Biochemist: The target is a zeta toxin family protein from Fusobacterium: MDKYFYIFAGVNGSGKSTLYKTNFLNKDIKNSIRINTDEIVYSFGDWKSNIDQIKAGKIAIQLRNKCFLEEKSFNEETTLTGKTILKIIDKAKDLGYKIHLYYIVKLQKKELKIE

The starting minibinder is: QLKKFRLDFLSKKYKLDREIADRFLSKLKKASGNPAPLKIFVIAPETGKIIFQFDNDSGKMFEFQ

Predicted structure:
């Protein structure tokens, strides 16, 4: 059975969380393990707290490692601005994951309004 | 080269955040001696439809309405 790493990519404000939540994507993505630090913070603490953000990051790492050990499909968001997503992609590749990256473009509503 | 051409095409139509996307694709190219088993789907956020697909492992590209 194939195992997938789904990546929602785009700049902040591009709608990557909205796209996931509105179920525009297939059922397999929605059934995969959601690993999102903002959602994790909301489950126990305050998104404005640096301590809670750090704790959520550690939980996300633990969840991802569990997914890798159990060979479960999972999904994450990224802005593509750091090296962490590249390291996760490399590990998923080495473990035989199929990787689907959904890049959400910003449709330039700002430029359309400026015109 | 082909990857750069496709980003230029998308940049004309949808004004992609090209610097970040180019940096990411460049790092993928450097990190892999073999193609990563990666498919990239470019999504129009207002409709949720795929407008472009790149299969990194085969080098194939698909454009959608």
């Amino acid at each position: 059975m194939d195992k997938y790493f789904y990546i929602f990519a785009g700049v902040n404000g591009s709608g990557k969380s909205t796209l996931y939540k509105t179920n525009f994507l297939n059922k397999d993505i929605k059934n995969s393990i959601r690993i999102n630090t903002d959602e994790i913070v909301y489950s126990f603490g305050d998104w404005k707290s640096n301590i809670d953000q750090i704790k959520a990051g550690k939980i996300a790492i633990q969840l991802r490692n569990k997914c890798f050990l159990e060979e479960k499909s999972f999904n994450e968001e990224t802005t593509l601005t750091g090296k962490t997503i590249l390291k996760i992609i490399d590990k998923a590749k080495d473990l035989g994951y199929k990787i689907h990256l959904y890049y959400i473009v910003k449709l330039q509503k700002k430029e359309l309004k400026i015109e | 080269q082909l990857k750069k051409f496709r980003l230029d095409f998308l940049s004309k139509k949808y004004k992609l955040d090209r610097e970040i996307a180019d940096r990411f694709l460049s790092k993928l190219k450097k990190a892999s001696g073999n193609p990563a088993p990666l498919k990239i789907f470019v999504i129009a956020p207002e409709t949720g439809k795929i407008i472009f697909q790149f299969d990194n492992d085969s080098g194939k590209m698909f454009e959608f309405q």

Structural biologist: The structures and binding effects here are all predictions, so experiments might show something different.

Biochemist: Take D17Y with I40V. The binder's loop residue D17 grazes target Y103, and its strand residue I40 rests on target L101. Is my colleague right that this variant binds more poorly than the start?

Structural biologist: Yes, it is predicted to, so the start stays. No reliable pose emerges to explain why or to single out either swap.

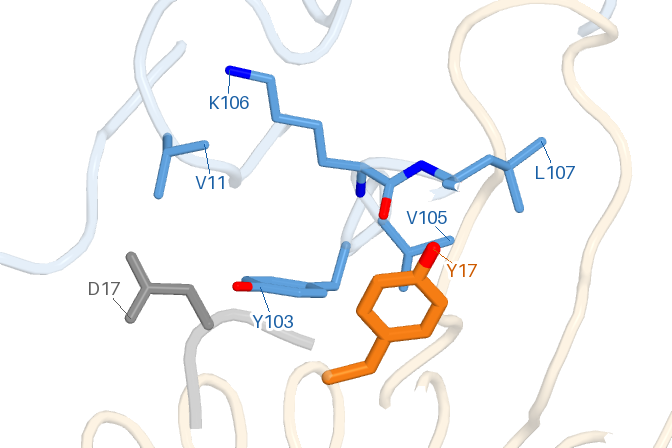
D17Y overlaid on the earlier pose near target Y103 and V105, with the old side chain gray, the new one orange and target residues blue. The close-ups each come from a single predicted structure, whose polar contacts are dashed; some don't hold up in repeat predictions, and the text doesn't count them.

Biochemist: How does A21I with P45A compare? A21, in the binder's second helix, has no lasting contact, while loop residue P45 lies against target I104 and V105.

Structural biologist: It far outperforms the start in predicted affinity and becomes the best design so far. I21 reaches target Y103, and A45 makes a backbone hydrogen bond with target V105. Alanine supplies the amide hydrogen that proline lacks, which probably extends the strand pairing, though either swap could drive the gain.

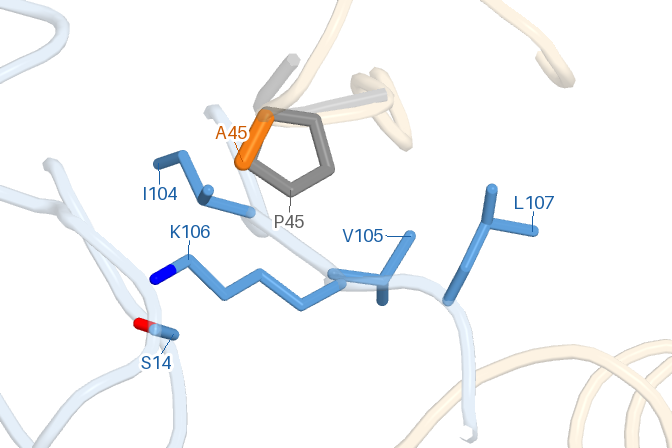
P45A beside target I104 and V105.

Biochemist: Does S32M impair binding? This loop serine only brushes target K93.

Structural biologist: No, predicted binding is about the same, and the swap is not kept. Methionine meets target I89, D90 and K93, but the added contact brings no evident benefit.

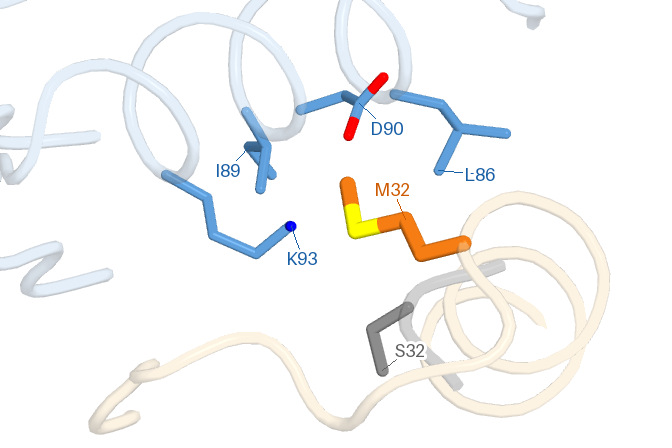
S32M beside target I89, D90 and K93.

Biochemist: Consider D17F, S32E, A44Y and E46W. Loop residues D17 and S32 and strand residue A44 only skim the target, whereas loop residue E46 touches target K106 and hydrogen-bonds to the L107 backbone. Is binding poorer, as my colleague thinks?

Structural biologist: Yes, in the prediction, so all are dropped. The pose shifts, F17 and Y44 meet target V105, E32 has no stable contact, and W46 loses the hydrogen bond. That loss may contribute.

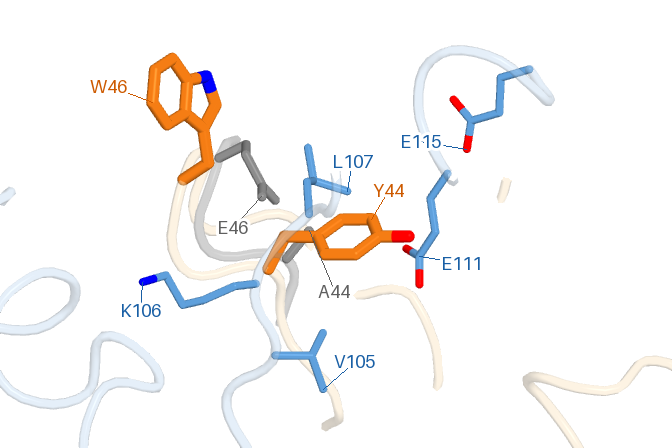
E46W and A44Y near target V105, K106 and L107.

Biochemist: How does L28S compare with the best design so far? This loop leucine leans on target L86.

Structural biologist: It comes out ahead in predicted affinity and is kept. Serine makes no lasting contact, but binder R23 now touches target T81 and hydrogen-bonds to the backbone of target L80 and G82. Removing the leucine may let the neighboring helix settle differently.

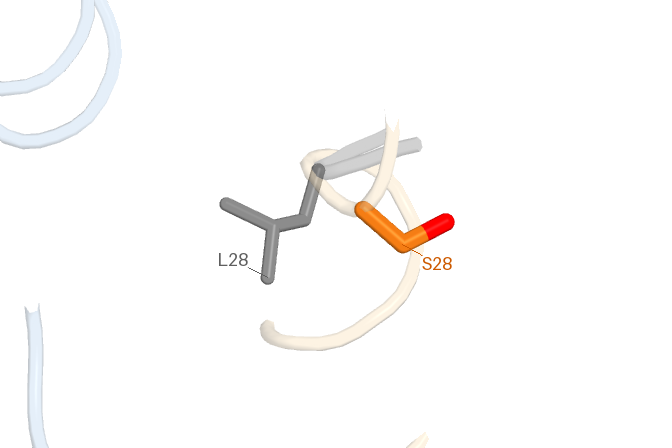
L28S, with the old binder overlaid on the new pose.

Biochemist: Do the loop swaps K15Q, L16T, A36V and E46D impair binding? K15 grazes target Q108, L16 covers target Y103 and V105, A36 touches target K93, and E46 holds target K106, L107 and L112.

Structural biologist: Yes, predicted binding is severely impaired, and none is kept. V36 still touches target K93, but the others disengage and the pose moves. Threonine and aspartate may be too short to replace the earlier contacts.

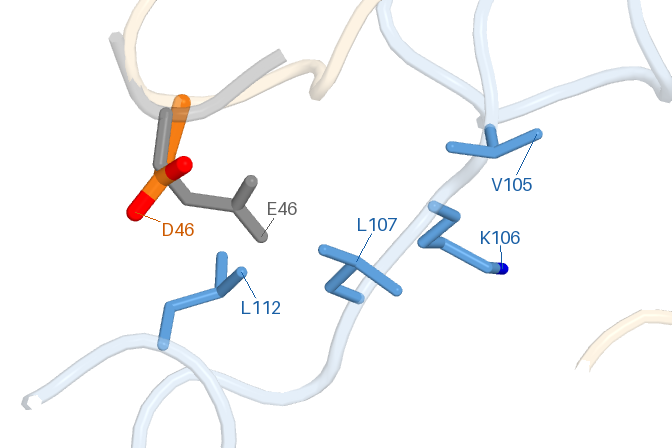
E46D near target K106, L107 and L112.

Biochemist: Take L16I, K27R, K29R and I43V. L16 covers target Y103 and V105, helical K27 pairs with target D90, loop residue K29 hydrogen-bonds to target K93, and strand residue I43 touches target L19 and Y102. Is my colleague right to expect weaker binding?

Structural biologist: No, it is predicted to bind more strongly, and all four carry forward. Most contacts persist, including the salt bridge to target D90, while V43 gives up target Y102. These small differences do not explain the gain.

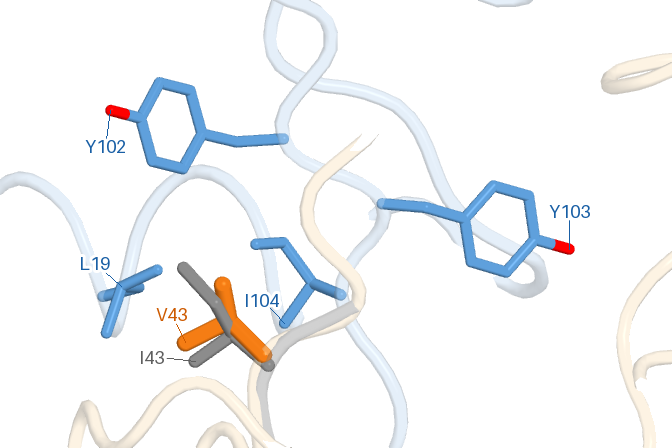
I43V beside target L19 and Y102.

Biochemist: Where does I51F stand? I51, in the binder's second strand, lightly touches target V105 and L107.

Structural biologist: Its predicted affinity falls far short, so isoleucine stays. The ring presses against target V105 and E111, while binder E46 loses target K106. The extra bulk may disturb that loop.

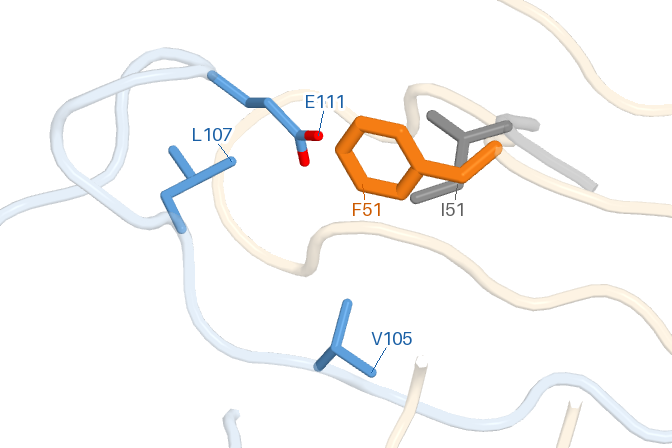
I51F near target V105, L107 and E111.

Biochemist: Does F24L impair binding? This helical phenylalanine nestles among target I7, I89, I99 and L101.

Structural biologist: Yes, modelled binding drops sharply, so F24 stays. Leucine touches target L80 and L101 in a shifted pose, and probably cannot fill this hydrophobic patch as the ring does.

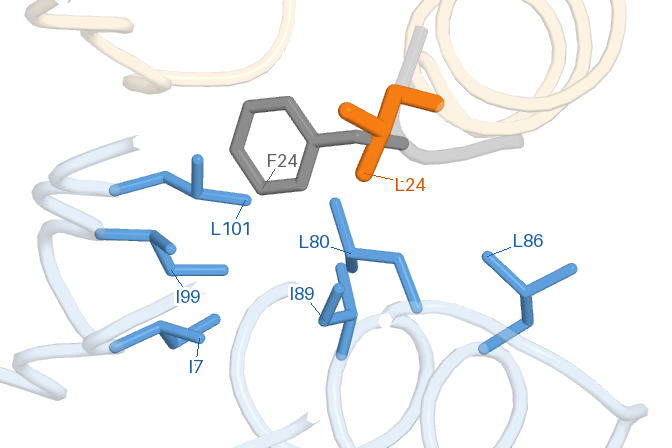
F24L among target I7, L80, I89, I99 and L101.

Biochemist: In that helix, I20 rests on target L80 and Y103, and R27 contacts target L86, I89 and D90. Does I20K with R27E bind more poorly, as my colleague suspects?

Structural biologist: Yes, far more poorly by prediction, and both are dropped. In the altered pose, K20 meets target L80 and T81, while E27 merely grazes target L86. Charge reversal near target D90 and a new charge in a hydrophobic contact could both hurt.

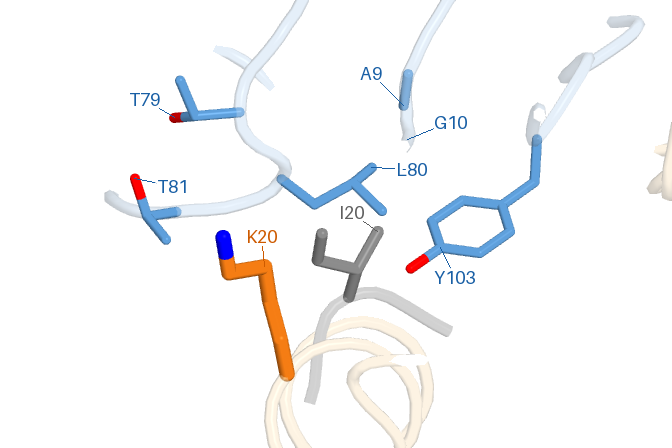
I20K near target L80, T81 and Y103.

Biochemist: How does S32M compare on the present design, where the loop serine has no stable contact?

Structural biologist: It falls far below in predicted affinity and is discarded. Methionine finds no partner this time, and binder R29 loses its hydrogen bond to target K93. The swap's effect apparently depends on its neighbors, which have changed.

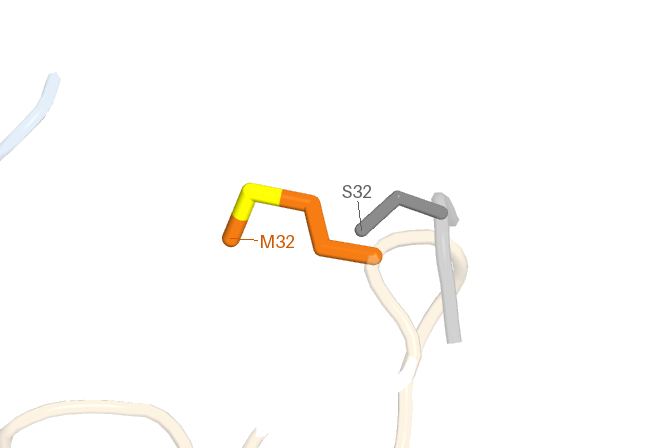
S32M in the binder.

Biochemist: Do K15V, I16P, I20E and E46K impair binding? K15 skims the target, I16 and I20 share target Y103, and E46 holds target K106 and L107.

Structural biologist: Yes, the computed loss is large, so none stays. The binder shifts, with V15 on target V105 and P16 on target Y103, but E20 hardly touches and K46 lets go. Lost hydrophobic contact and repulsion from target K106 are plausible causes.

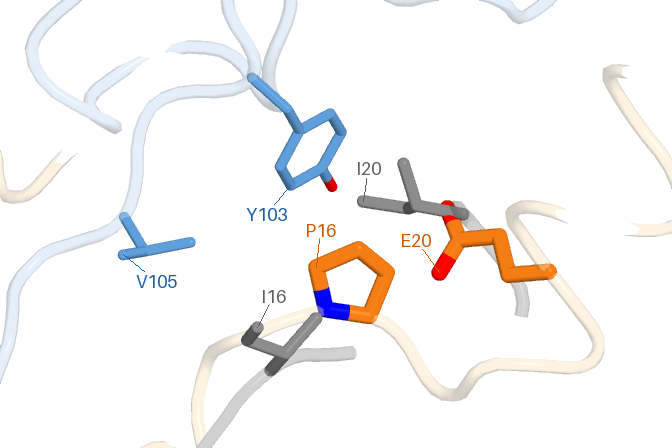
I20E and I16P near target Y103 and V105, with the old binder overlaid on the new pose.

Biochemist: Consider F24W with G48V. Binder F24 fills the hydrophobic patch, and loop residue G48 brushes the target's L19 and its own F24, that is, target F24. Is my colleague right that binding weakens?

Structural biologist: Yes, predicted binding is much weaker, and both are dropped. Either larger side chain might crowd the interface, but there is no dependable pose to check.

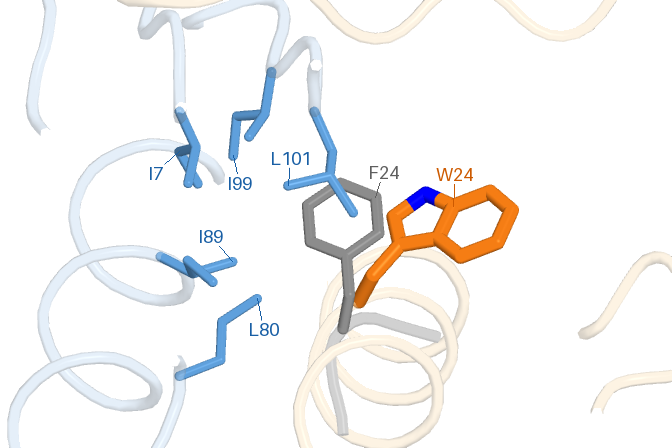
F24W overlaid on the earlier pose near target I7, I89, I99 and L101.

Biochemist: How does V42I compare? This strand valine sits against target V105.

Structural biologist: It closely matches the best design so far in predicted affinity and is not adopted. Isoleucine keeps the same contact, so its extra carbon seems to add little.

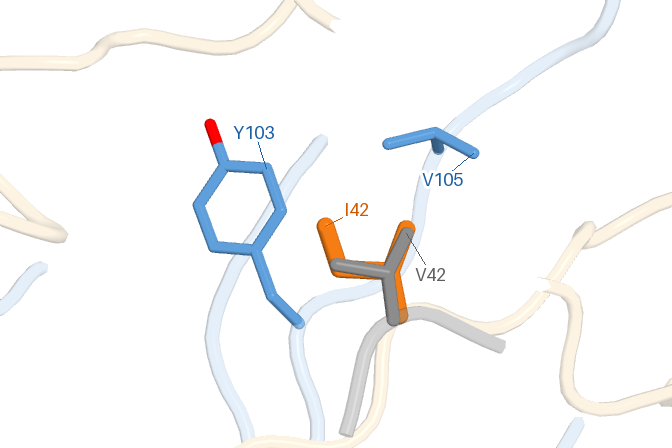
V42I beside target Y103 and V105.

Biochemist: Do I16P, D17R, R27K and A44D impair binding? I16 covers target Y103 and V105, D17's backbone bonds to target Y103, R27 pairs with target D90, and A44 touches target L107.

Structural biologist: Yes, modelled binding suffers greatly, and all are rejected. D44 retains its contact, but P16 disengages, R17 loses the hydrogen bond and K27 loses the salt bridge. Lysine made that bridge earlier, so the other swaps may be responsible.

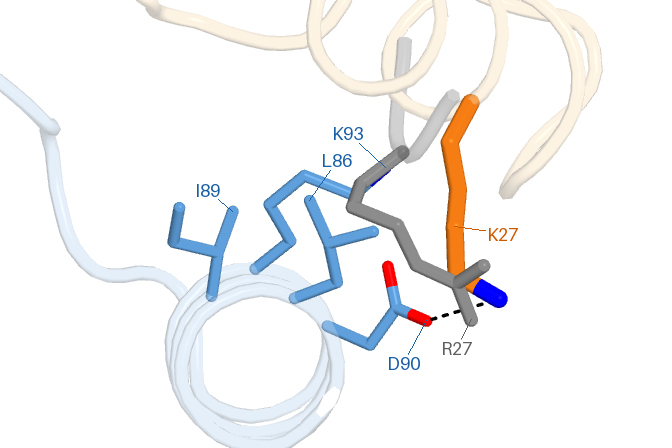
R27K near target L86, I89, D90 and K93.

Biochemist: Loop residue P35 has no lasting target contact. Is my colleague right that P35G binds more poorly?

Structural biologist: Yes, by a wide predicted margin, so proline stays. Glycine makes no contact either, yet binder I21, R23 and F24 each lose some. Proline may stiffen the loop that positions their helix.

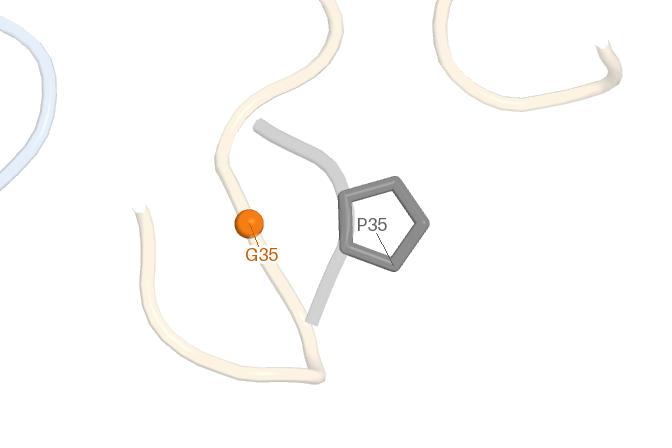
P35G, with the old binder overlaid on the new pose.

Biochemist: How do I16P and D17R compare by themselves? Both old loop residues engage target Y103, and I16 also touches target V105.

Structural biologist: Predicted affinity falls far short, and neither is kept. Both lose contact, the pose moves, and binder R23 leaves target L80 and T81. Proline may distort the loop, though it is never tried alone.

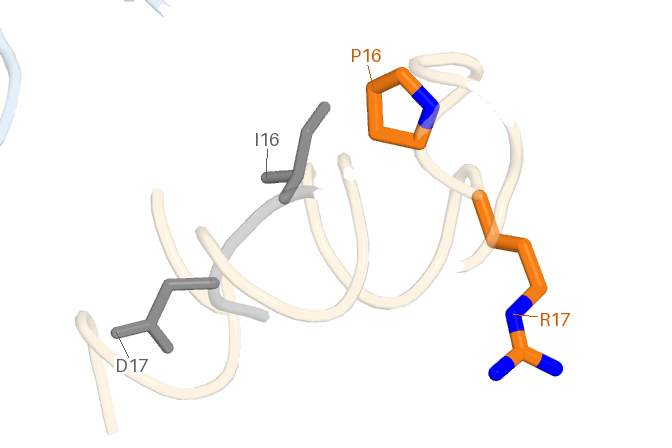
D17R and I16P, with the old binder overlaid on the new pose.

Biochemist: Does A31V impair binding? This loop alanine has no stable partner on the target.

Structural biologist: Yes, predicted binding is impaired, so alanine stays. Valine has no partner either, and binder R23 no longer rests on target L80. The contacts offer no clear cause.

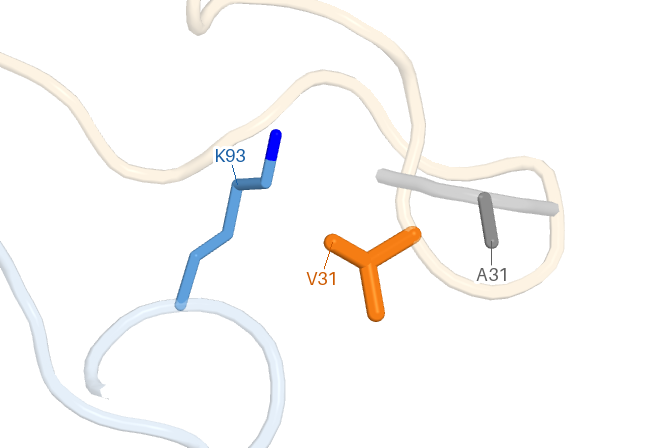
A31V near target K93, with the old binder overlaid on the new pose.

Biochemist: Which design is best overall?

Structural biologist: The one carrying L16I, A21I, K27R, L28S, K29R, I43V and P45A, which has a confidently modelled interface and is predicted to bind far better than the start: QLKKFRLDFLSKKYKIDREIIDRFLSRSRKASGNPAPLKIFVVAAETGKIIFQFDNDSGKMFEFQ

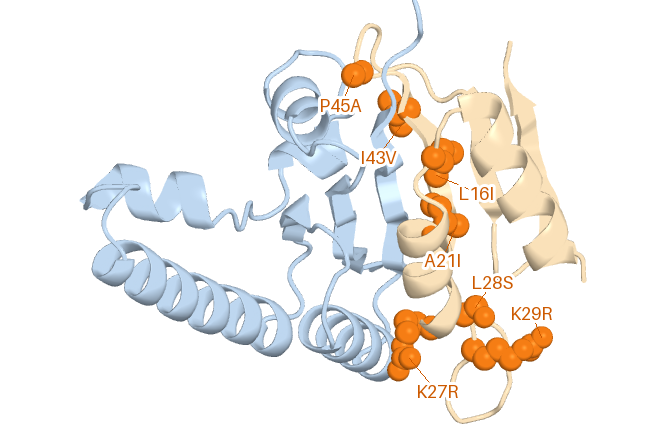
The final complex, with the target pale blue, the binder pale orange and changed side chains as orange spheres.

Biochemist: What does this target want from a binder?

Structural biologist: The predictions favor backbone pairing between binder residues 37 to 45 and the target strand from I99 to V105, with an amide hydrogen available at binder position 45. They favor aliphatic side chains at binder positions 16, 20 and 21 around target Y103, and phenylalanine at 24 against target I7, I89, I99 and L101. Around that core, they favor long polar side chains: binder R23 reaching the backbone of target L80 and G82, a positive residue at 27 facing target D90, and binder E46 beside target K106 and L107.

Single swaps argue against leucine at binder position 24, valine at 31, glycine at 35, phenylalanine at 51 and, in the final design, methionine at 32. Proline at 16, charge at 20, an acid at 27 and replacing E46 also look unfavorable, though those predictions come only from combined swaps.